# Mutating an antibody Fv against archaeal elongation factor 1-beta

Target, elongation factor 1-beta: MGITAVKMKLMPSSPEIDLDQIKEKSKELIEKNNGKNCNFEEEPIAFGLKAIIISFAWPEKQELEPLEKELKEIEDVSSVELIDIRRAFG

Starting Fv: VH: EVQLVQSGAEVKKPGESLKISCKGSGYSFTIHYIGWVRQMPGEGLEWLGIIVPVNGETKYSPSFQGQVTISVDKSINTAYLHWSSLKASDTAMYFCARVVVPKTDTPHPVFKLDPWGQGTLVTVSS VL: EIQMTQSPSTLSASVGDRVTITCRASQSISNNLAWYQQKPGKAPKLLIYKASTLHSGVPSRFSASGSGTEFTLTISGLQPDDFATYYCQQSYNYQFAFGQGTKVEIK

The predicted pose of the binder on its target:
Amino acid sequence: MGITAVKMKLMPSSPEIDLDQIKEKSKELIEKNNGKNCNFEEEPIAFGLKAIIISFAWPEKQELEPLEKELKEIEDVSSVELIDIRRAFG
Amino acid sequence: EVQLVQSGAEVKKPGESLKISCKGSGYSFTIHYIGWVRQMPGEGLEWLGIIVPVNGETKYSPSFQGQVTISVDKSINTAYLHWSSLKASDTAMYFCARVVVPKTDTPHPVFKLDPWGQGTLVTVSS
Amino acid sequence: EIQMTQSPSTLSASVGDRVTITCRASQSISNNLAWYQQKPGKAPKLLIYKASTLHSGVPSRFSASGSGTEFTLTISGLQPDDFATYYCQQSYNYQFAFGQGTKVEIK
Repeated sequence: MGITAVKMKLMPSSPEIDLDQIKEKSKELIEKNNGKNCNFEEEPIAFGLKAIIISFAWPEKQELEPLEKELKEIEDVSSVELIDIRRAFG
Repeated sequence: EVQLVQSGAEVKKPGESLKISCKGSGYSFTIHYIGWVRQMPGEGLEWLGIIVPVNGETKYSPSFQGQVTISVDKSINTAYLHWSSLKASDTAMYFCARVVVPKTDTPHPVFKLDPWGQGTLVTVSS
Repeated sequence: EIQMTQSPSTLSASVGDRVTITCRASQSISNNLAWYQQKPGKAPKLLIYKASTLHSGVPSRFSASGSGTEFTLTISGLQPDDFATYYCQQSYNYQFAFGQGTKVEIK
């Protein structure tokens, strides 16, 4: 089965948001949809906001749009950006 | 009801210091930001800058960098605009506003200012 | 810095008219544009955010459109309460700037 390497950028809605709760919820949603190998990075942006960069493996023929919608619905997430998508060999 | 209530009008002389206030109520003060806006007599709105109440971080408009200080006392839900030495050209109406990041379907965050304080008139004359 | 230019600076209109105000950005700001109404001696009020989303409690005669560099605010069926000054405001890339304003006056 082919694998797609995906990076998404999630912005919290407030500088007070516990990023670990967003990471945990995101991981659950990715794994429920057959995503694997979640890795998280934090990127300081502005106004006390830190973006969450999520890297994960995704089934090659599976659409990303349903996941993007679910991530946008996380209570403390203001925006979701698909920042990189590549075929992975492995 | 979310409200921002500003301190009363001020009449000052050049060279005097001044600190005006903006008190938030009806919401968790540190969840959002406070922005300051100047309006000189008969003129439009000018952005001064923003403060992050949870940590005190500020970002000023380049035109106003070094001219005013924005600060916050989060224990009393209050933001401040402060001049160490007023000039006649500081005569204006000053508004605070709550800056909010709503959810969006676009990939980047957007901002809105709601609500606004009632304004503080500052008059500086010799 | 991103410059915001409104046109016209002033317009004269009658109750019942359809009026349109334009705001232009010096570079793309996506949909990071809000509209505010201000009456003399009063604080501004939010009308529109995200370029076209009507703020809660704002009458449906207000509408807005645009993205990128060109934005419009439209009042369909102008009412006496609508004679005011209108400002656009961009907030792209964590920067904030207002247009110079458009005064809507009674004809």

The site included a target loop from Pro12 to Ile17, another around Phe47, and the stretch from Lys72 to Glu81, which ran from a helix into a strand. Antibody numbering here is sequential along each chain.

All structures and binding outcomes were computed, and none was measured. Each mutant was made from, and compared with, the best design so far, called the reference.

## Heavy-chain lysine 59 to isoleucine and proline 109 to leucine

Predicted binding was essentially unchanged, so the reference stayed. Ile59 in CDR-H2 still lay against target Phe47, and Leu109 in CDR-H3 against target Met11, suggesting that other nonpolar surfaces could serve there. Elsewhere, a hydrogen bond to target Ser78 appeared, while those to Gly48 and Lys72 lapsed.

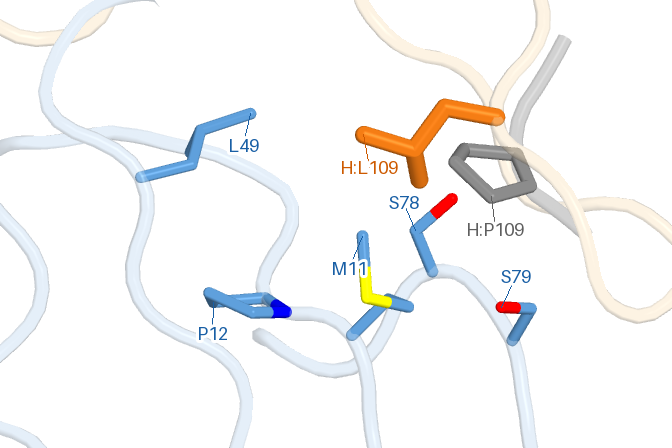
Heavy-chain proline 109 to leucine near Met11 and Leu49, with the old side chain gray, the new one orange and target residues blue. Each close-up shows one of several predicted models, with close polar atoms joined by dashes; the description keeps to bonds found in a majority of the models.

## Heavy-chain isoleucine 50 to glutamate and valine 54 to alanine

These CDR-H2 mutations were expected to reduce affinity greatly and were discarded. Ile50 had touched target Phe47, and Val54 target Pro15. The mutant could not be placed reliably, but burying a charge beside an aromatic ring and shrinking a nonpolar contact could each have been costly.

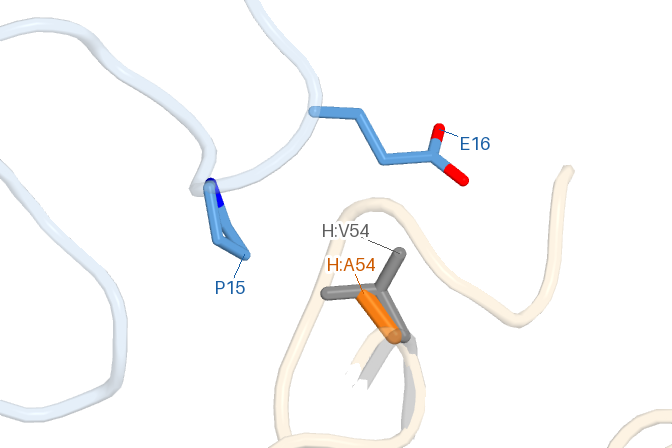
Heavy-chain valine 54 to alanine, overlaid on the reference pose near target Pro15 and Glu16.

## Heavy-chain histidine 108 to isoleucine and light-chain tyrosine 94 to isoleucine

The calculation disfavored this pair, and it was dropped. His108 in CDR-H3 had only grazed target Ser79 and Glu81, whereas Tyr94 in CDR-L3 had covered target Ile45, Ala46 and Phe47. Losing that broad ring was a plausible cause, although the mutant's pose was too uncertain to tell.

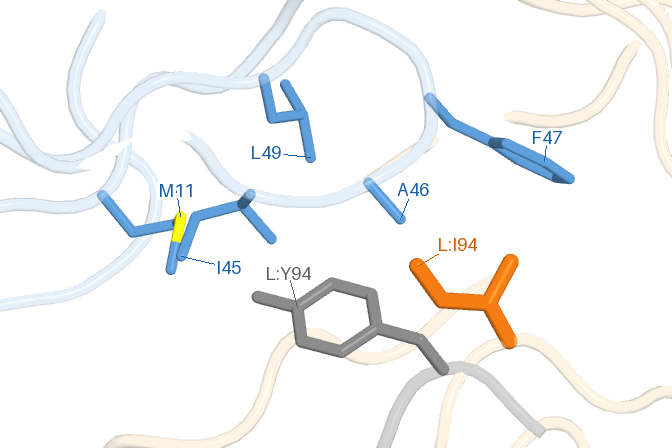
Light-chain tyrosine 94 to isoleucine beside target Ile45, Ala46 and Phe47.

## Heavy-chain valine 54 to isoleucine and light-chain tyrosine 94 to tryptophan

Predicted binding was weaker, and neither mutation was kept. Both larger side chains retained their contacts, with Ile54 also reaching target Glu16 and Trp94 target Leu49. These additions did not explain the decline.

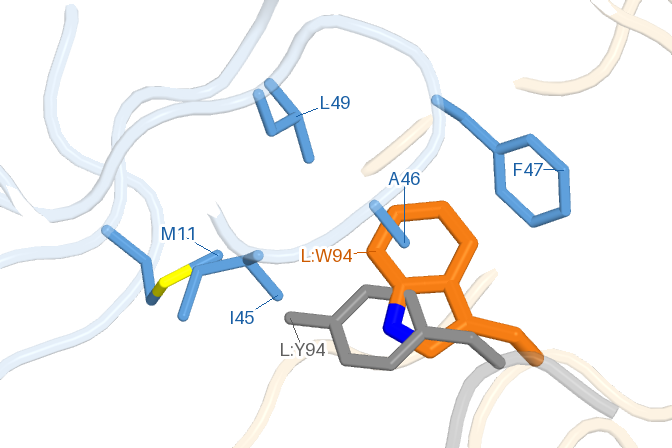
Light-chain tyrosine 94 to tryptophan near target Ile45, Phe47 and Leu49.

## Heavy-chain isoleucine 31 to arginine and light-chain histidine 55 to glutamine

This mutant was predicted to improve binding and became the reference. In CDR-H1, Ile31 had offered a backbone hydrogen bond to target Ser14. Arg31 kept it, added hydrogen bonds to target Ser13 and Glu16, and formed a salt bridge with Asp76. Heavy-chain Pro107 also gained a backbone bond to target Ser79.

Position 55 in CDR-L2 made no lasting contact either way. A long, positive side chain suiting a polar, acidic patch was thus the likelier explanation, though it was not tested alone.

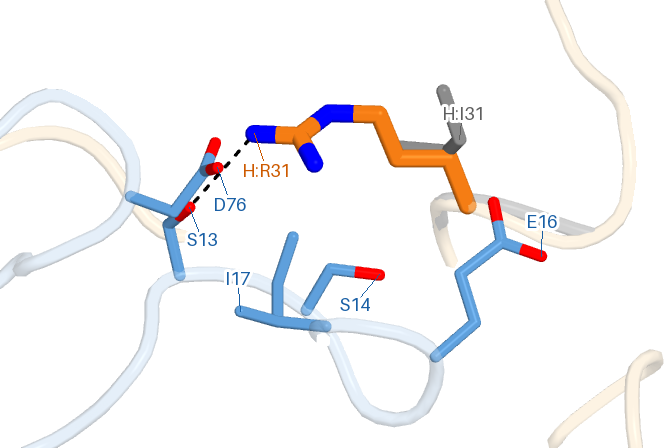
Heavy-chain isoleucine 31 to arginine among target Ser13, Ser14, Glu16 and Asp76.

## Heavy-chain proline 102 to valine and threonine 106 to arginine

Together, these CDR-H3 mutations were expected to enhance affinity, and both were carried forward. Before and after, position 102 only brushed target Ser78, and position 106 target Ser79 and Val80. The contacts left the gain unexplained; altered loop flexibility or added positive charge near an acidic target might have contributed.

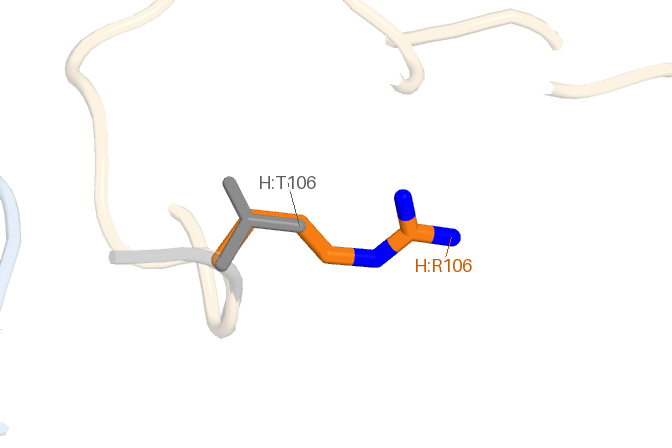
Heavy-chain threonine 106 to arginine, with no target residue near enough to be drawn.

## Heavy-chain threonine 30 to tyrosine and valine 52 to tyrosine

Predicted binding was far weaker, so the reference stood. Thr30 in CDR-H1 had hydrogen-bonded to target Glu16, and Val52 in CDR-H2 had nestled against target Pro15 and Phe47. No dependable pose emerged, possibly because one or both bulky rings crowded the site.

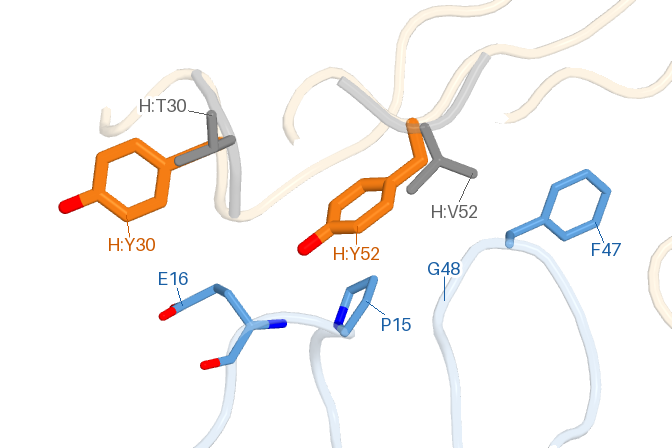
Heavy-chain threonine 30 to tyrosine and valine 52 to tyrosine near target Pro15, Glu16 and Phe47.

## Heavy-chain threonine 30 to asparagine and light-chain tyrosine 94 to tryptophan

The pair was predicted to be harmless but no better, and was not adopted. Asn30 lost the hydrogen bond to target Glu16, and Trp94 traded target Ile45 for Leu49. Elsewhere, heavy-chain Asp105 gained a salt bridge with target Lys72, while contacts with target Met11, Gly48 and Ser79 fell away. Gains and losses may have balanced.

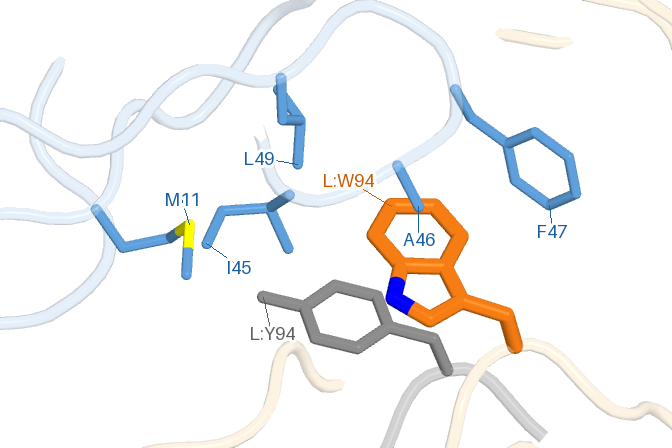
Light-chain tyrosine 94 to tryptophan beside target Ala46, Phe47 and Leu49.

## Heavy-chain serine 28 to glycine and phenylalanine 111 to tyrosine

These mutations were predicted to impair binding and were set aside. Glycine removed the hydroxyl through which Ser28 in CDR-H1 could hydrogen-bond to target Glu16. Tyr111 in CDR-H3 still met target Phe47 but brought a hydroxyl into nonpolar surroundings. Either could have been responsible.

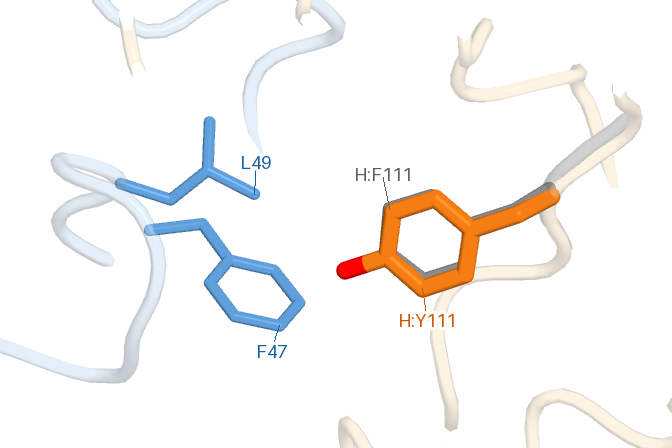
Heavy-chain phenylalanine 111 to tyrosine near target Phe47 and Leu49.

## Heavy-chain arginine 31 to lysine and light-chain tyrosine 94 to phenylalanine

The calculation showed no clear preference, leaving the reference in place. Arg31, whose salt bridge was already absent in this reference, had touched target Ser13, Ser14 and Glu16; Lys31 kept only the backbone bond to Ser14. Phe94 preserved the tyrosine's contacts and added target Leu49, suggesting that the ring mattered more than its hydroxyl.

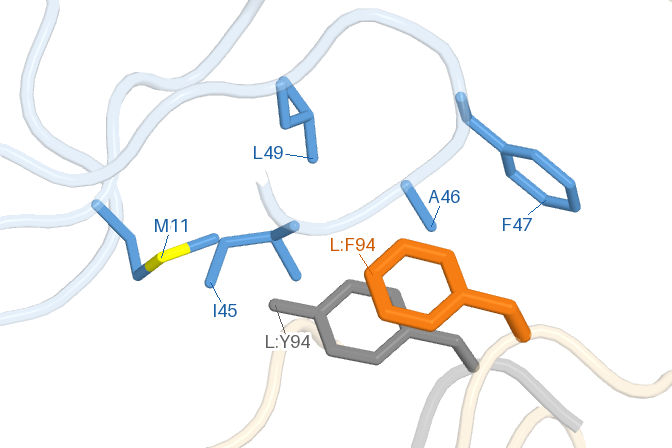
Light-chain tyrosine 94 to phenylalanine near target Ile45, Phe47 and Leu49.

## Heavy-chain arginine 31 to isoleucine and valine 101 to isoleucine

Expected affinity stayed about level, and the mutant was not kept. Ile31 retained only the backbone bond to target Ser14. In CDR-H3, Ile101 touched target Ser13 as valine had, and its extra carbon extended it to target Leu49, perhaps offsetting the loss of arginine.

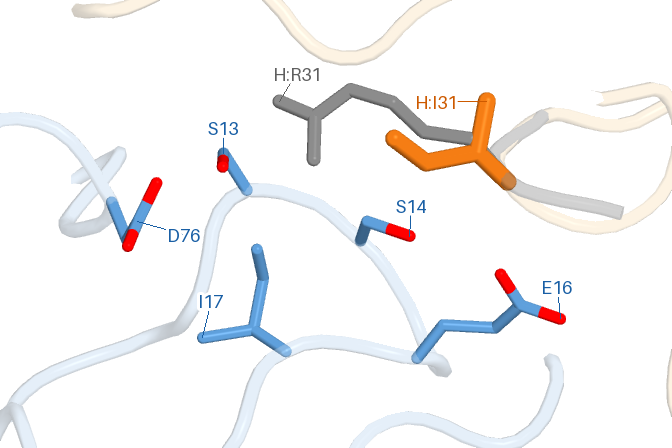
Heavy-chain arginine 31 to isoleucine near target Ser13, Ser14 and Asp76.

## Heavy-chain valine 101 to isoleucine and light-chain asparagine 32 to histidine

Predicted binding was stronger, making this mutant the reference. Ile101 again added target Leu49 to its Ser13 contact, this time with heavy-chain Arg31 present. Neither residue at position 32 in CDR-L1 engaged the target steadily. Better nonpolar filling by Ile101 was a reasonable inference, although an indirect effect of His32 remained possible.

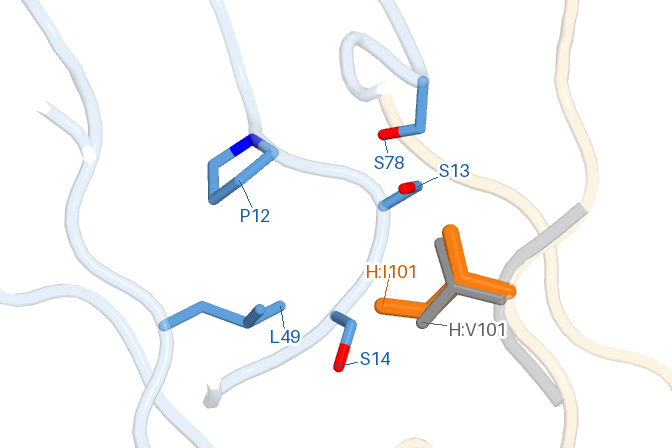
Heavy-chain valine 101 to isoleucine near target Ser13 and Leu49.

## Heavy-chain valine 54 to isoleucine and glycine 56 to serine

This CDR-H2 pair left predicted binding much the same and was not retained. Ile54 again reached target Glu16 as well as Pro15, while position 56 stayed out of steady contact. Extra nonpolar bulk beside a charged residue apparently offered little.

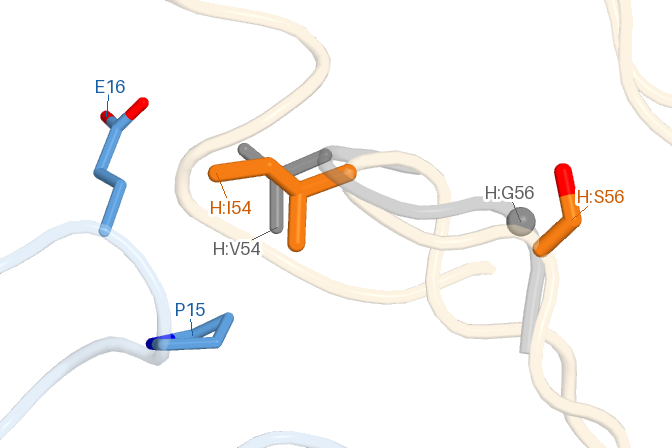
Heavy-chain valine 54 to isoleucine and glycine 56 to serine near target Pro15 and Glu16.

## Heavy-chain threonine 104 to serine and light-chain tyrosine 94 to isoleucine

The combination was predicted to be harmful and was dropped. Ser104 in CDR-H3 kept the backbone bond to target Ser78 but, lacking threonine's methyl, lost Ser79. Ile94 held target Phe47 while losing Ile45 and Ala46. Heavy-chain Phe111 and Asp105 also lost their contacts. Both Ile94 mutants had fared worse, consistent with a preference for a ring there.

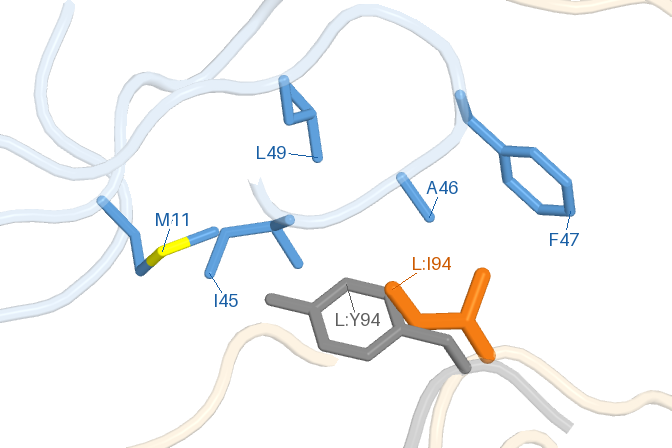
Light-chain tyrosine 94 to isoleucine near target Ile45, Ala46 and Phe47.

## Heavy-chain arginine 31 to lysine and lysine 103 to threonine

The calculation strongly disfavored this mutant, and the reference stayed. Lys31 only skimmed the target loop that arginine had hydrogen-bonded. In CDR-H3, Lys103 had bonded to the backbone of target Lys72, Ile74 and Val77; the short threonine reached none of them. Heavy-chain Thr104 rearranged, and Asp105 lost its bond to target Lys72.

Since Lys31 had been tolerated earlier, losing Lys103 was the likelier cause. Its positive tip probably suited the exposed carbonyls at the helix end.

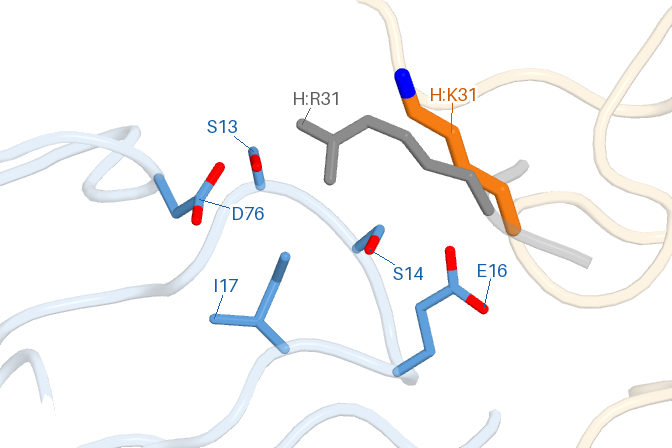
Heavy-chain arginine 31 to lysine near target Ser13, Ser14 and Glu16.

## The resulting design

The best design carried heavy-chain Arg31, Ile101, Val102 and Arg106 with light-chain His32 and Gln55. Its modelled interface was confident, and its predicted binding was far stronger than at the start.

Final Fv: VH: EVQLVQSGAEVKKPGESLKISCKGSGYSFTRHYIGWVRQMPGEGLEWLGIIVPVNGETKYSPSFQGQVTISVDKSINTAYLHWSSLKASDTAMYFCARVVIVKTDRPHPVFKLDPWGQGTLVTVSS VL: EIQMTQSPSTLSASVGDRVTITCRASQSISNHLAWYQQKPGKAPKLLIYKASTLQSGVPSRFSASGSGTEFTLTISGLQPDDFATYYCQQSYNYQFAFGQGTKVEIK

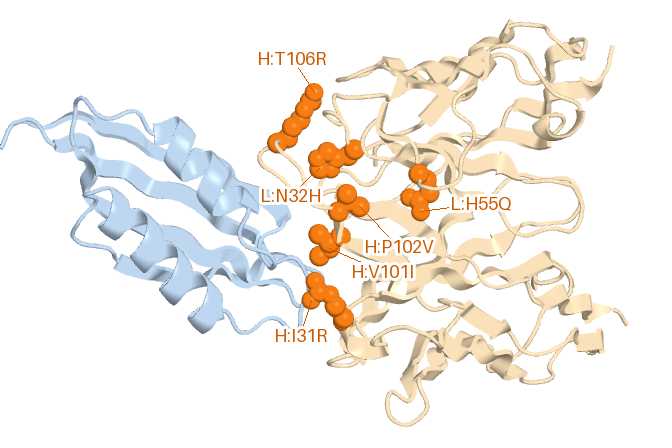
The final complex, with the target pale blue, the antibody pale orange and the mutated side chains as orange spheres.

## What the predictions favored on this target

The predictions favored a snug, largely nonpolar pocket for target Phe47, formed by heavy-chain Tyr33, Ile50, Val52 and Phe111 with light-chain Phe96 and an aromatic residue at light-chain 94. Moderate aliphatic side chains suited heavy-chain 54, against target Pro15, and 101, where isoleucine reached target Leu49.

Around that core, they favored hydrogen-bond donors: heavy-chain Lys103 at the target's helix end, Arg31 at target Ser13 and Ser14, and small hydroxyl-bearing residues near target Glu16. Heavy-chain Thr104 and Pro107 held the target's Ser78 and Ser79 through backbone bonds.

Since mutations came in pairs, the cautions remained inferences. The calculations argued against charge or extra bulk in the heavy-chain pocket around target Phe47, isoleucine at light-chain 94, and shortening heavy-chain Lys103. Added contacts alone did not guarantee stronger predicted binding.